# Substitutions in a minibinder against heptaprenyl pyrophosphate synthase subunit A

The target is heptaprenyl pyrophosphate synthase subunit A from *Macrococcus*.

Target sequence: MSFYERFLNDIDQLKKRYPFFEMIQVNQDILAQTKLLDLDDQTKCAILAIDTSMRMQDMVDDSNKDRYVLSTDLLSALFYRYLASPFQQTQYQVLTECVARQNELKQLYSQSNDPVVKEKIDNIFVTPFMA

Starting binder sequence: SIDIKSYIKKLKEGSDDIEFAPLAVLFFIAKQNVSEDKIVDVFKEFIKIFDISKEELKKIVKKHLKKMIIFSDEIKKKILNALENL

Structure prediction before any mutation:
Amino acid sequence: MSFYERFLNDIDQLKKRYPFFEMIQVNQDILAQTKLLDLDDQTKCAILAIDTSMRMQDMVDDSNKDRYVLSTDLLSALFYRYLASPFQQTQYQVLTECVARQNELKQLYSQSNDPVVKEKIDNIFVTPFMA
Amino acid sequence: SIDIKSYIKKLKEGSDDIEFAPLAVLFFIAKQNVSEDKIVDVFKEFIKIFDISKEELKKIVKKHLKKMIIFSDEIKKKILNALENL
């Protein structure tokens, strides 16, 4: 079973348990890049969970906040769960620093509209693992 | 703003998973940057809706906080203080 098949199975289980849960399509560029990384399947699944959670947080508005806030919290919890058993401290630290860095870059992007900053935002969770 | 009672009811509808549901609540607390008093209210609603003891919730939350680097020391302290004020 591929890491992506495992991830989708875990999402299907979340949907069965939480009927309100919804998720946007996994970003296809991030999926393609994640496949190529020299990482274990748990870390690859964690990347998909947190990348998707952060993209959905940018989409929260008054029409969807009751569903999206809870759904992004569930994805963040799933991200943590992937890295907790066994605990992968290095990968967890790198990816949580990426969350903080992405938020900083989003503030810079809102002020500059710099496409280089946007590309860093879009690839933040895979960049640290690229050779 | 998000209605805490409605939020926790939706988590309960999904499962009796007392390991996973508190984890989602912790991310909610961190993302919403809530006051210590509001964290107490969140935990009280969780205890009430999930029908668990405060001691059981404390054990689960403390277990997760030991592993969570994403939370600043400030947020962790607020959560721990809220647990002691249940």
């Amino acid at each position: 079973m591929s890491f992506y098949e495992r991830f989708l199975n875990d999402i299907d289980q979340l949907k069965k348990r939480y009927p309100f849960f919804e998720m946007i399509q996994v970003n296809q560029d991030i999926l393609a890049q994640t496949k190529l990384l020299d990482l274990d399947d748990q870390t690859k699944c964690a990347i998909l969970a947190i990348d998707t959670s952060m993209r959905m947080q940018d989409m929260v508005d008054d029409s969807n906040k009751d569903r999206y806030v809870l759904s992004t919290d569930l994805l963040s919890a799933l991200f943590y769960r992937y890295l907790a058993s066994p605990f992968q401290q290095t990968q967890y630290q790198v990816l949580t620093e990426c969350v903080a860095r992405q938020n900083e870059l989003k503030q810079l992007y809102s002020q500059s509209n710099d496409p280089v900053v946007k590309e860093k935002i879009d690839n933040i969770f895979v960049t640290p693992f690229m050779a | 703003s998000i209605d805490i009672k409605s939020y926790i009811k939706k988590l309960k509808e999904g499962s009796d998973d007392i390991e996973f549901a508190p984890l989602a609540v912790l991310f909610f607390i961190a993302k919403q940057n809530v006051s210590e008093d509001k964290i107490v209210d969140v935990f009280k609603e969780f205890i009430k809706i999930f029908d668990i003891s405060k001691e059981e919730l404390k054990k689960i939350v403390k277990k997760h906080l030991k592993k969570m680097i994403i939370f600043s020391d400030e947020i962790k302290k607020k959560i721990l203080n809220a647990l002691e004020n249940l």

All structures and binding outcomes described here come from computation, not from experiment.

## Design 1: S15H

S15H alters a binder loop serine that hydrogen bonds to target R17. The predicted takeaway is that binding holds steady. The histidine makes no lasting contact with the target, which suggests that the serine's hydrogen bond contributes little. The starting binder remains the parent sequence.

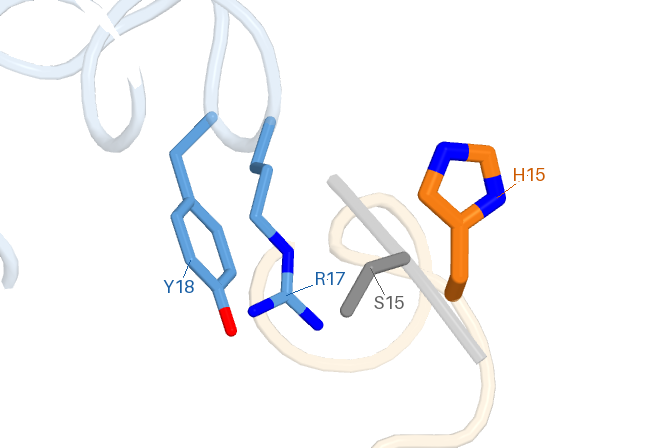
S15H beside target R17 and Y18, with the old side chain in gray, the new one in orange and target residues in blue. Each close-up shows one of several predicted models, with close polar atoms joined by dashes; the description keeps to bonds found in a majority of the models.

## Design 2: E13G

Binder E13 sits in the same loop and only grazes target R17. In terms of predicted binding, E13G is an improvement over the parent sequence. The glycine also just grazes R17, and binder S15 loses its hydrogen bond to that residue, so the contacts do not explain the gain. Glycine may let the loop adopt a more comfortable backbone shape. E13G is carried forward.

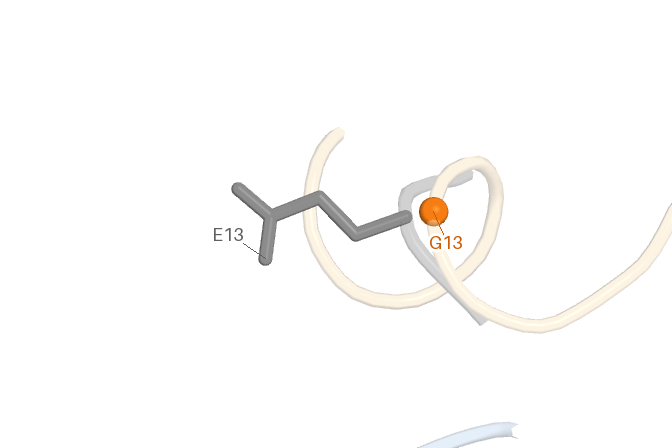
Close-up of E13G, with no target residue near enough to be drawn.

## Design 3: F27R

F27, in the binder's second helix, rests against target S76 and A77. For the F27R variant, the predicted affinity declines sharply, and the binder can no longer be placed reliably on the target. These small target residues probably offer a floor for a flat, nonpolar ring, where a partly buried arginine would pay heavily for shedding water. F27 stays.

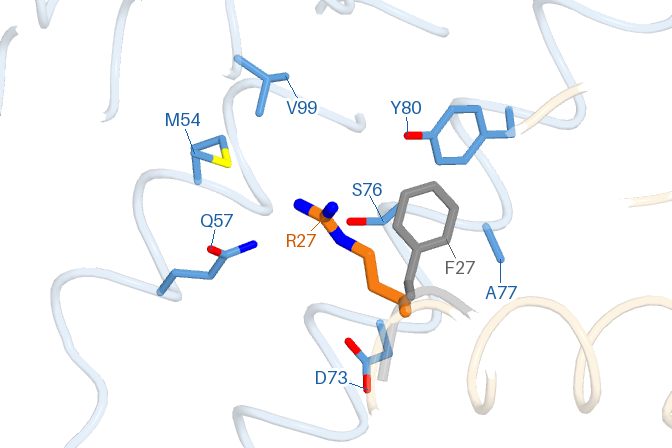
F27R among target M54, Q57, D73, S76, A77, Y80 and V99.

## Design 4: S1P and K67G

S1P changes the binder's first residue, which brushes target K65, and K67G changes a fourth-helix lysine that lies against target F87. Provided both are present, the binder's hold on the target is expected to loosen.

P1 still brushes K65, while G67 only skims target Y80 and F87. Binder A24, F28 and K31 lose packing with target D73, V69 and Q57, respectively, although binder S15 gains contact with target Y18 and K31 gains a hydrogen bond to target T72. Removing the long lysine side chain and putting glycine in a helix could both be costly, but the proline's share is unknown. Neither substitution is kept.

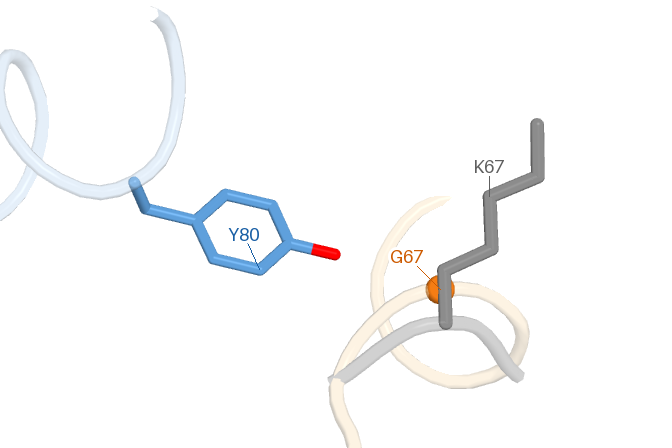
K67G near target Y80, with the old binder laid onto the new pose.

## Design 5: F28W

F28, in the binder's second helix, contacts target V69. The binder with F28W should, by prediction, bind less avidly than the parent sequence.

The tryptophan meets target D73 instead of V69. Binder K31 gains a hydrogen bond to target T72 but loses those to the T72 backbone and target S76, and binder I70 shifts from target V99 to Y92. The larger ring seems to trade a nonpolar partner for a charged one while disturbing the polar contacts nearby. F28 is retained.

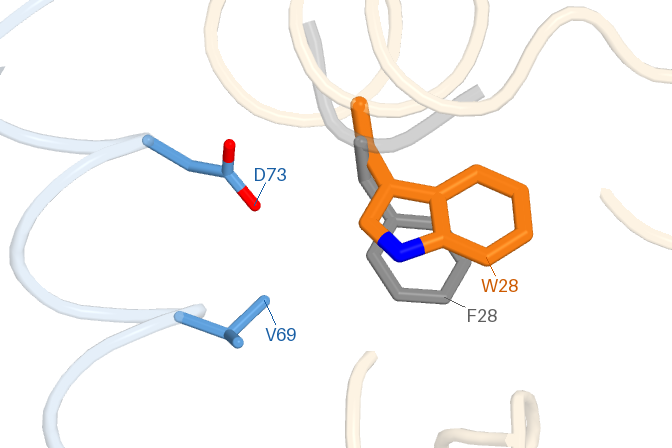
F28W beside target V69 and D73.

## Design 6: A24N and K67W

Binder A24, in the second helix, sits against target D73, and binder K67 lies against target F87. With A24N and K67W introduced, the computed affinity falls steeply, and no trustworthy arrangement of the complex emerges. Asparagine may crowd a space suited to a methyl group, or tryptophan may be too bulky at 67. The two effects cannot be separated, and both substitutions are dropped.

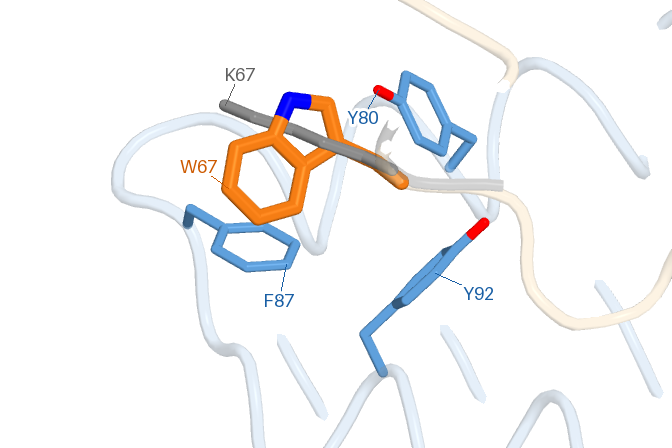
K67W with target Y80, F87 and Y92.

## Design 7: G14W

Binder G14, in the loop after the first helix, lightly touches target R17 and Y18. The takeaway for G14W is that predicted binding deteriorates greatly.

The tryptophan reaches target P19 and F20, and binder D17 gains packing with target R17. However, D17 loses its salt bridge to target R81, while binder K67 and I70 lose target F87 and V99. A large ring here may shift the whole binder, gaining local contact at the expense of distant ones. The parent sequence is unchanged.

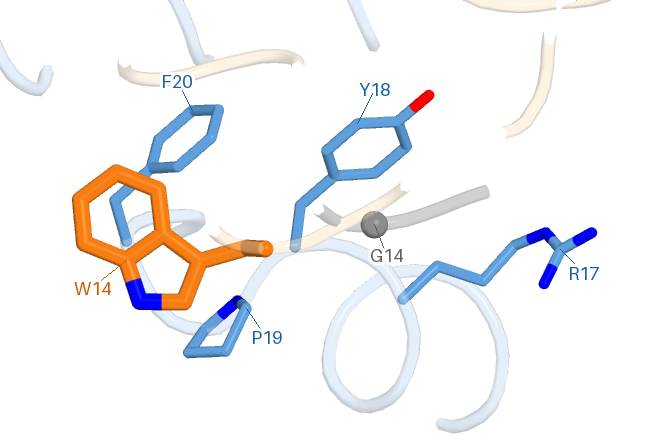
G14W alongside target R17, Y18, P19 and F20.

## Design 8: K10L and L11M

Both substitutions fall in the binder's first helix, where K10 contacts target F20 and L70, and L11 contacts target Y18 and L70. In terms of predicted binding, K10L with L11M is a large step backward from the parent sequence.

L10 keeps the lysine's partners, and M11 exchanges target Y18 for L74. Elsewhere, binder I2, F28 and K31 lose packing with target K65, V69 and Q57, respectively. The new side chains match the nonpolar surface chemically but may seat the helix differently, and neither can be singled out. The pair is discarded.

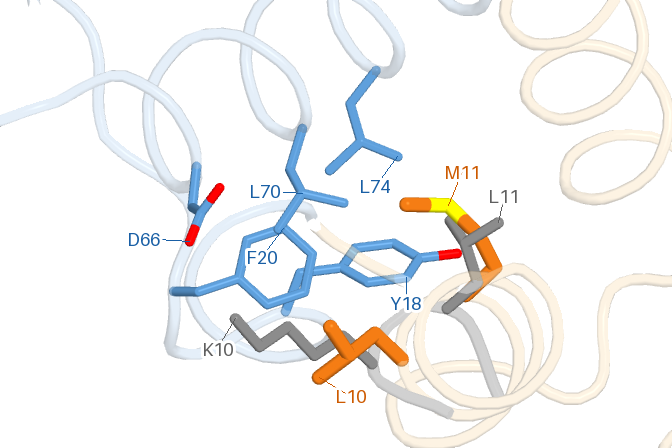
K10L and L11M with target Y18, F20, D66, L70 and L74.

## Design 9: K67R

Binder K67 lies against target F87 in the parent sequence. For the K67R variant, the predicted affinity holds steady. Arginine contacts both target Y80 and F87. Like lysine, it can lay a long side chain along aromatic rings and leave its charge exposed, which may be why the two are interchangeable. K67 is kept.

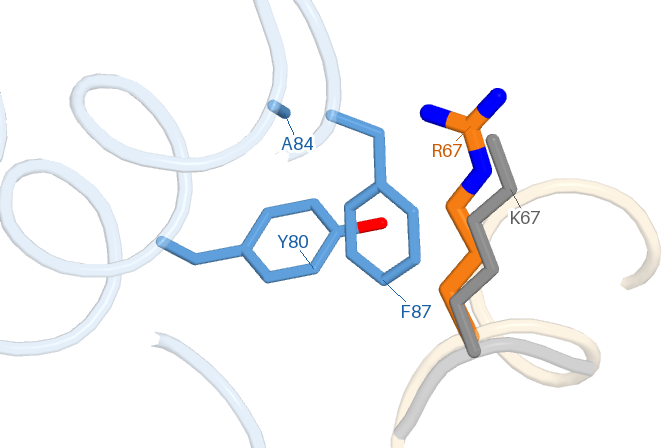
K67R near target Y80, A84 and F87.

## Design 10: K10E and F28L

Binder K10 rests on target F20 and L70, and binder F28 on target V69. Provided K10E and F28L are present, the binder's hold is expected to loosen drastically, and the model finds no dependable way to seat it. Glutamate brings negative charge near target D66, while leucine offers V69 less surface than phenylalanine does. Either could be responsible, and neither is carried forward.

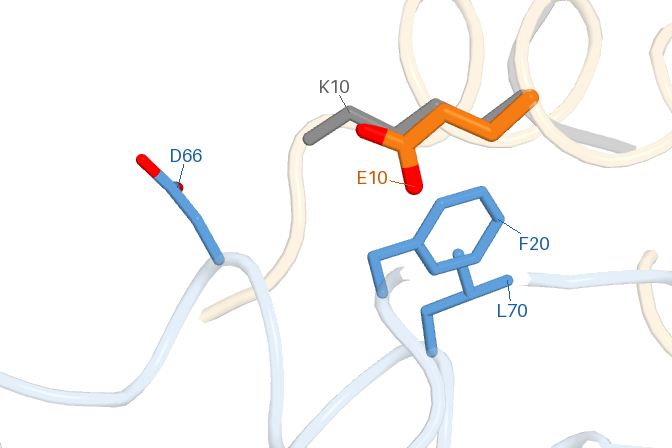
K10E with target F20, D66 and L70, with the variant laid onto the earlier design's pose.

## Design 11: K10L and H64Q

Here K10L, at the contact with target F20 and L70, is paired with H64Q, at a fourth-helix position that grazes target Y80. The binder with both is predicted to bind far less avidly than the parent sequence, and its placement becomes uncertain. K10L also appears in design 8, which casts suspicion on leucine at this position, although it is accompanied by another substitution each time. The parent sequence stands.

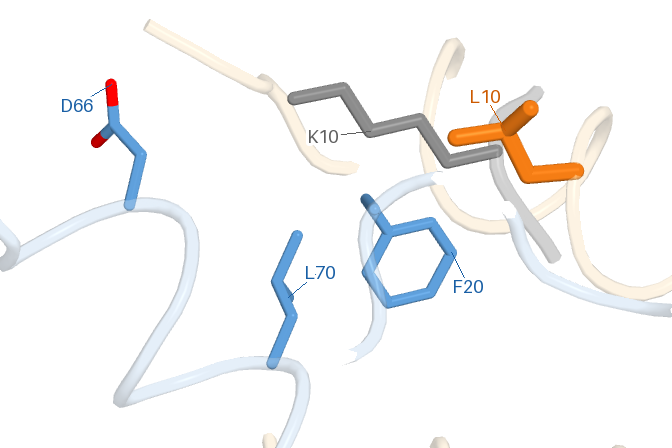
K10L beside target F20, D66 and L70.

## Design 12: S1A and A24H

Binder S1 has only a glancing contact with target K65, whereas binder A24 sits directly against target D73. With S1A and A24H introduced, the modelled affinity falls sharply, leaving no credible bound arrangement. The terminal change is small, so crowding by histidine is the likelier cause. This reading agrees with design 6, though neither design isolates position 24. Both substitutions are set aside.

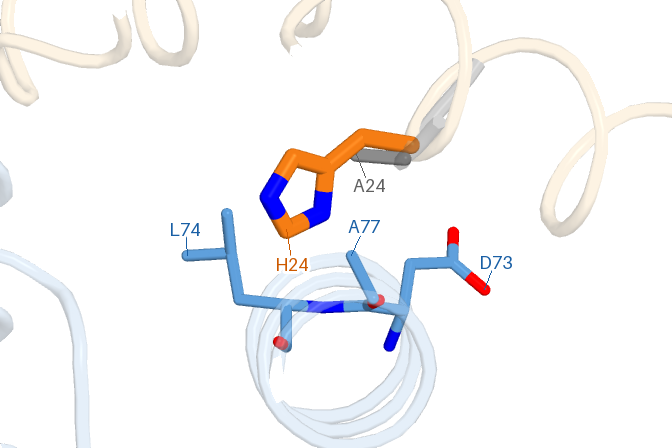
A24H with target D73, L74 and A77, with the variant laid onto the earlier design's pose.

## Design 13: S15Y

In the parent sequence, binder S15 only skims target R17 and Y18. The takeaway for S15Y is that computed binding deteriorates.

Tyrosine gets no closer to those residues. Meanwhile, binder I2 loses target K65, and binder K31 loses its packing with target Q57 and its hydrogen bond to the target T72 backbone. Histidine is tolerated here in the starting binder, so the larger tyrosine may fit poorly in the loop as altered by E13G. S15 stays.

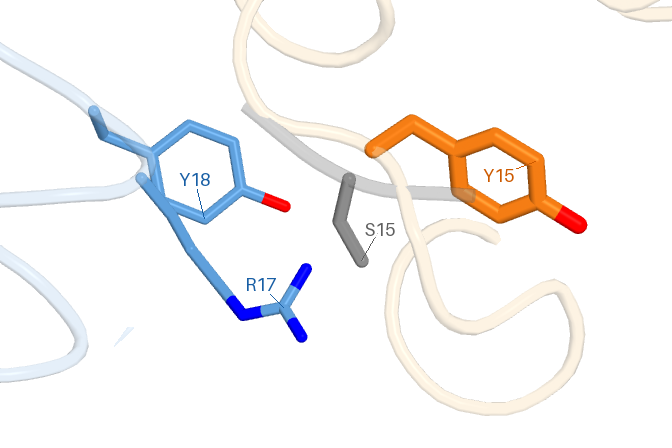
S15Y next to target R17 and Y18.

## Design 14: L23F

L23, in the binder's second helix, nestles against target A77 and Y80. In terms of predicted binding, L23F is a major step backward from the parent sequence, and the complex cannot be modelled with confidence. Both side chains are hydrophobic, so shape is the probable problem: a rigid ring may not fit where branched leucine does. L23 is retained.

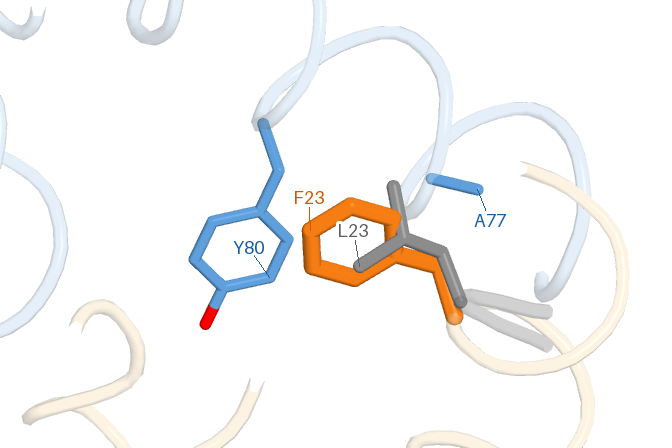
L23F against target A77 and Y80.

## Design 15: G14F and I70W

Binder G14 lightly touches target R17 and Y18, and binder I70, in the loop after the fourth helix, contacts target T96 and V99. For the G14F and I70W variant, the predicted affinity declines.

F14 meets target P19, and W70 spreads over target F79, Y92 and T96. Binder D17 loses its salt bridge to target R81, and K31 rearranges its hydrogen bonds as in design 5. Added bulk at either site may displace the binder, and design 7 makes position 14 a plausible contributor. Neither substitution is kept.

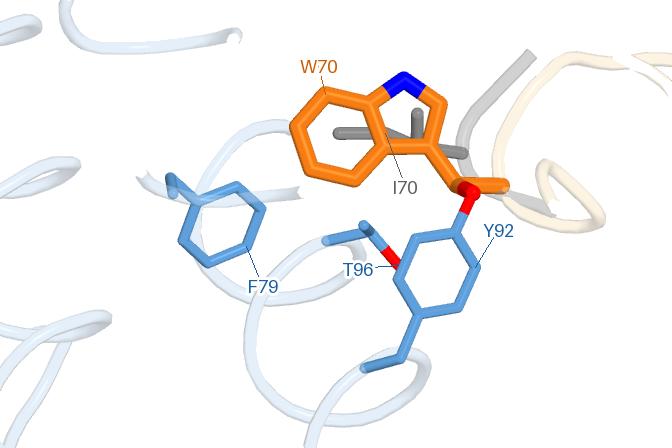
I70W with target F79, Y92 and T96, with the old binder laid onto the new pose.

## Design 16: K10H and I70L

Binder K10 contacts target F20 and L70, and binder I70 contacts target T96 and V99. Provided K10H and I70L are present, the binder's hold is expected to tighten substantially.

Each new residue keeps only part of the old contact: H10 retains target F20, and binder L70 retains target T96. Binder Y7 gains packing with target V69 and binder A24 with target L74, while the salt bridge from binder D17 to target R81 disappears. The histidine ring may suit target F20, and the pair may let the first two helices settle closer to the target. Neither substitution can be credited alone, and both join E13G in the parent sequence.

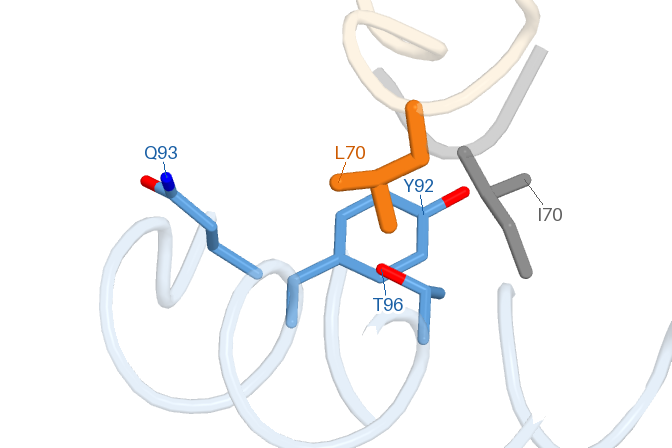
I70L near target Y92, Q93 and T96, with the old binder laid onto the new pose.

## Design 17: S6K and K59E

Neither S6, in the binder's first helix, nor K59, in its fourth, makes a persistent contact with the target. The binder with S6K and K59E is predicted to bind about as avidly as the parent sequence.

K6 lies against target D66 and forms a salt bridge with it, E59 makes no stable contact, and binder D17 gains a hydrogen bond to target Y18. An exposed salt bridge competes with water, which may explain the lack of benefit. The pair is not adopted.

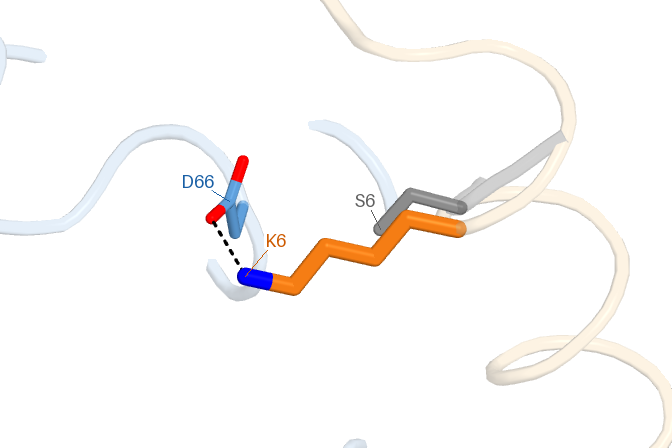
S6K beside target D66.

## Design 18: S6K and G14N

Binder S6 has no regular target partner, and binder G14 now brushes target R17 and P19. With S6K and G14N introduced, the computed affinity holds steady.

K6 again pairs with target D66. N14 hydrogen bonds to the backbone of target K16, makes a backbone-to-backbone bond with target R17, and lies against R17 and P19. This compact polar residue seems easier to accommodate than the aromatic rings tried at 14, but its bonds may simply replace bonds to water. The parent sequence is unchanged.

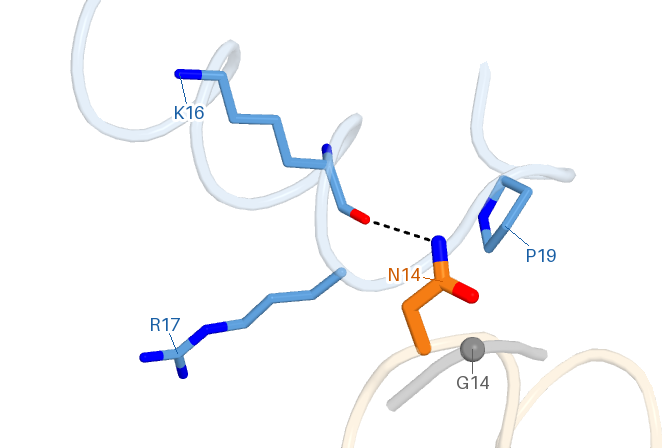
G14N with target K16, R17 and P19.

## Design 19: I69G

Binder I69, in the loop after the fourth helix, contacts target Y92 in the starting binder but has no consistent partner in the parent sequence. The predicted takeaway for I69G is that binding deteriorates. Glycine only grazes Y92, so direct contacts do not explain the loss. Isoleucine may help shape the loop that presents binder M68 and L70 to the target. I69 stays.

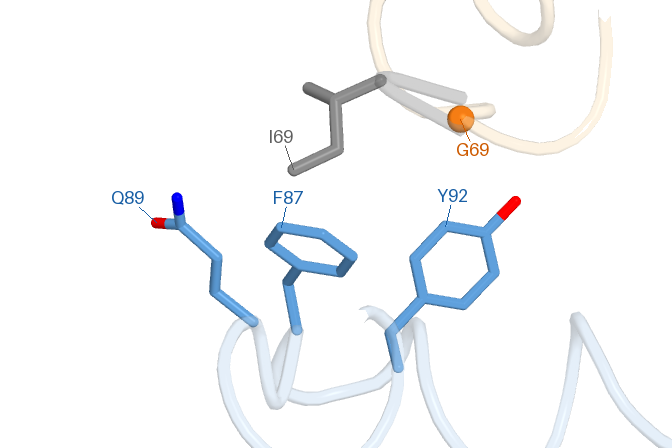
I69G near target F87, Q89 and Y92.

## What the predictions favor against this target

The best binder is design 16, which carries K10H, E13G and I70L. It is predicted to bind far better than the starting binder, and its interface is modelled with confidence.

Final binder sequence: SIDIKSYIKHLKGGSDDIEFAPLAVLFFIAKQNVSEDKIVDVFKEFIKIFDISKEELKKIVKKHLKKMILFSDEIKKKILNALENL

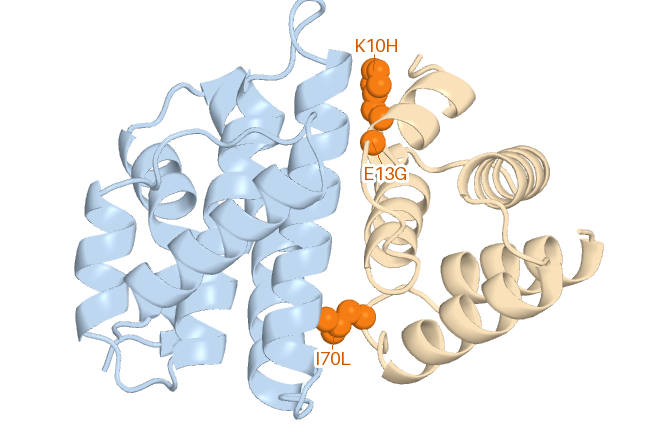
The whole final complex, with the target in pale blue, the binder in pale orange and side chains that differ from the start as orange spheres.

The predictions favor a closely fitted, mostly nonpolar face on the binder's second helix. Binder F20 contacts target L14, Y18, L74, A77, L78 and R81. Leucine at 23 and phenylalanine at 27 cover target A77 and Y80, a small alanine at 24 sits against target D73 and L74, and phenylalanine at 28 meets target V69. Polar anchoring comes from binder K31, which bonds to target T72, D73 and S76, and from binder Y7 and D17, which pair with target D73 and R17, respectively. Binder Y7, D17, F20 and K31 are never substituted, so their importance is inferred from contacts alone.

Around this core, binder L11 covers target L70 and L74, and binder H64, K67 and M68 gather around target Y80. The favored choices are histidine at 10 together with leucine at 70, glycine at 13, lysine or arginine at 67, and isoleucine over glycine at 69.

The predictions argue against arginine at 27, larger rings at 23 and 28, and bulky aromatics at 14 or tyrosine at 15. Less certainly, because the evidence comes from paired substitutions, they disfavor larger residues at 24 and leucine or glutamate at 10. Extra polar contacts at the rim bring no computed gain, so preserving the fit of the central helices appears to matter more than adding interactions.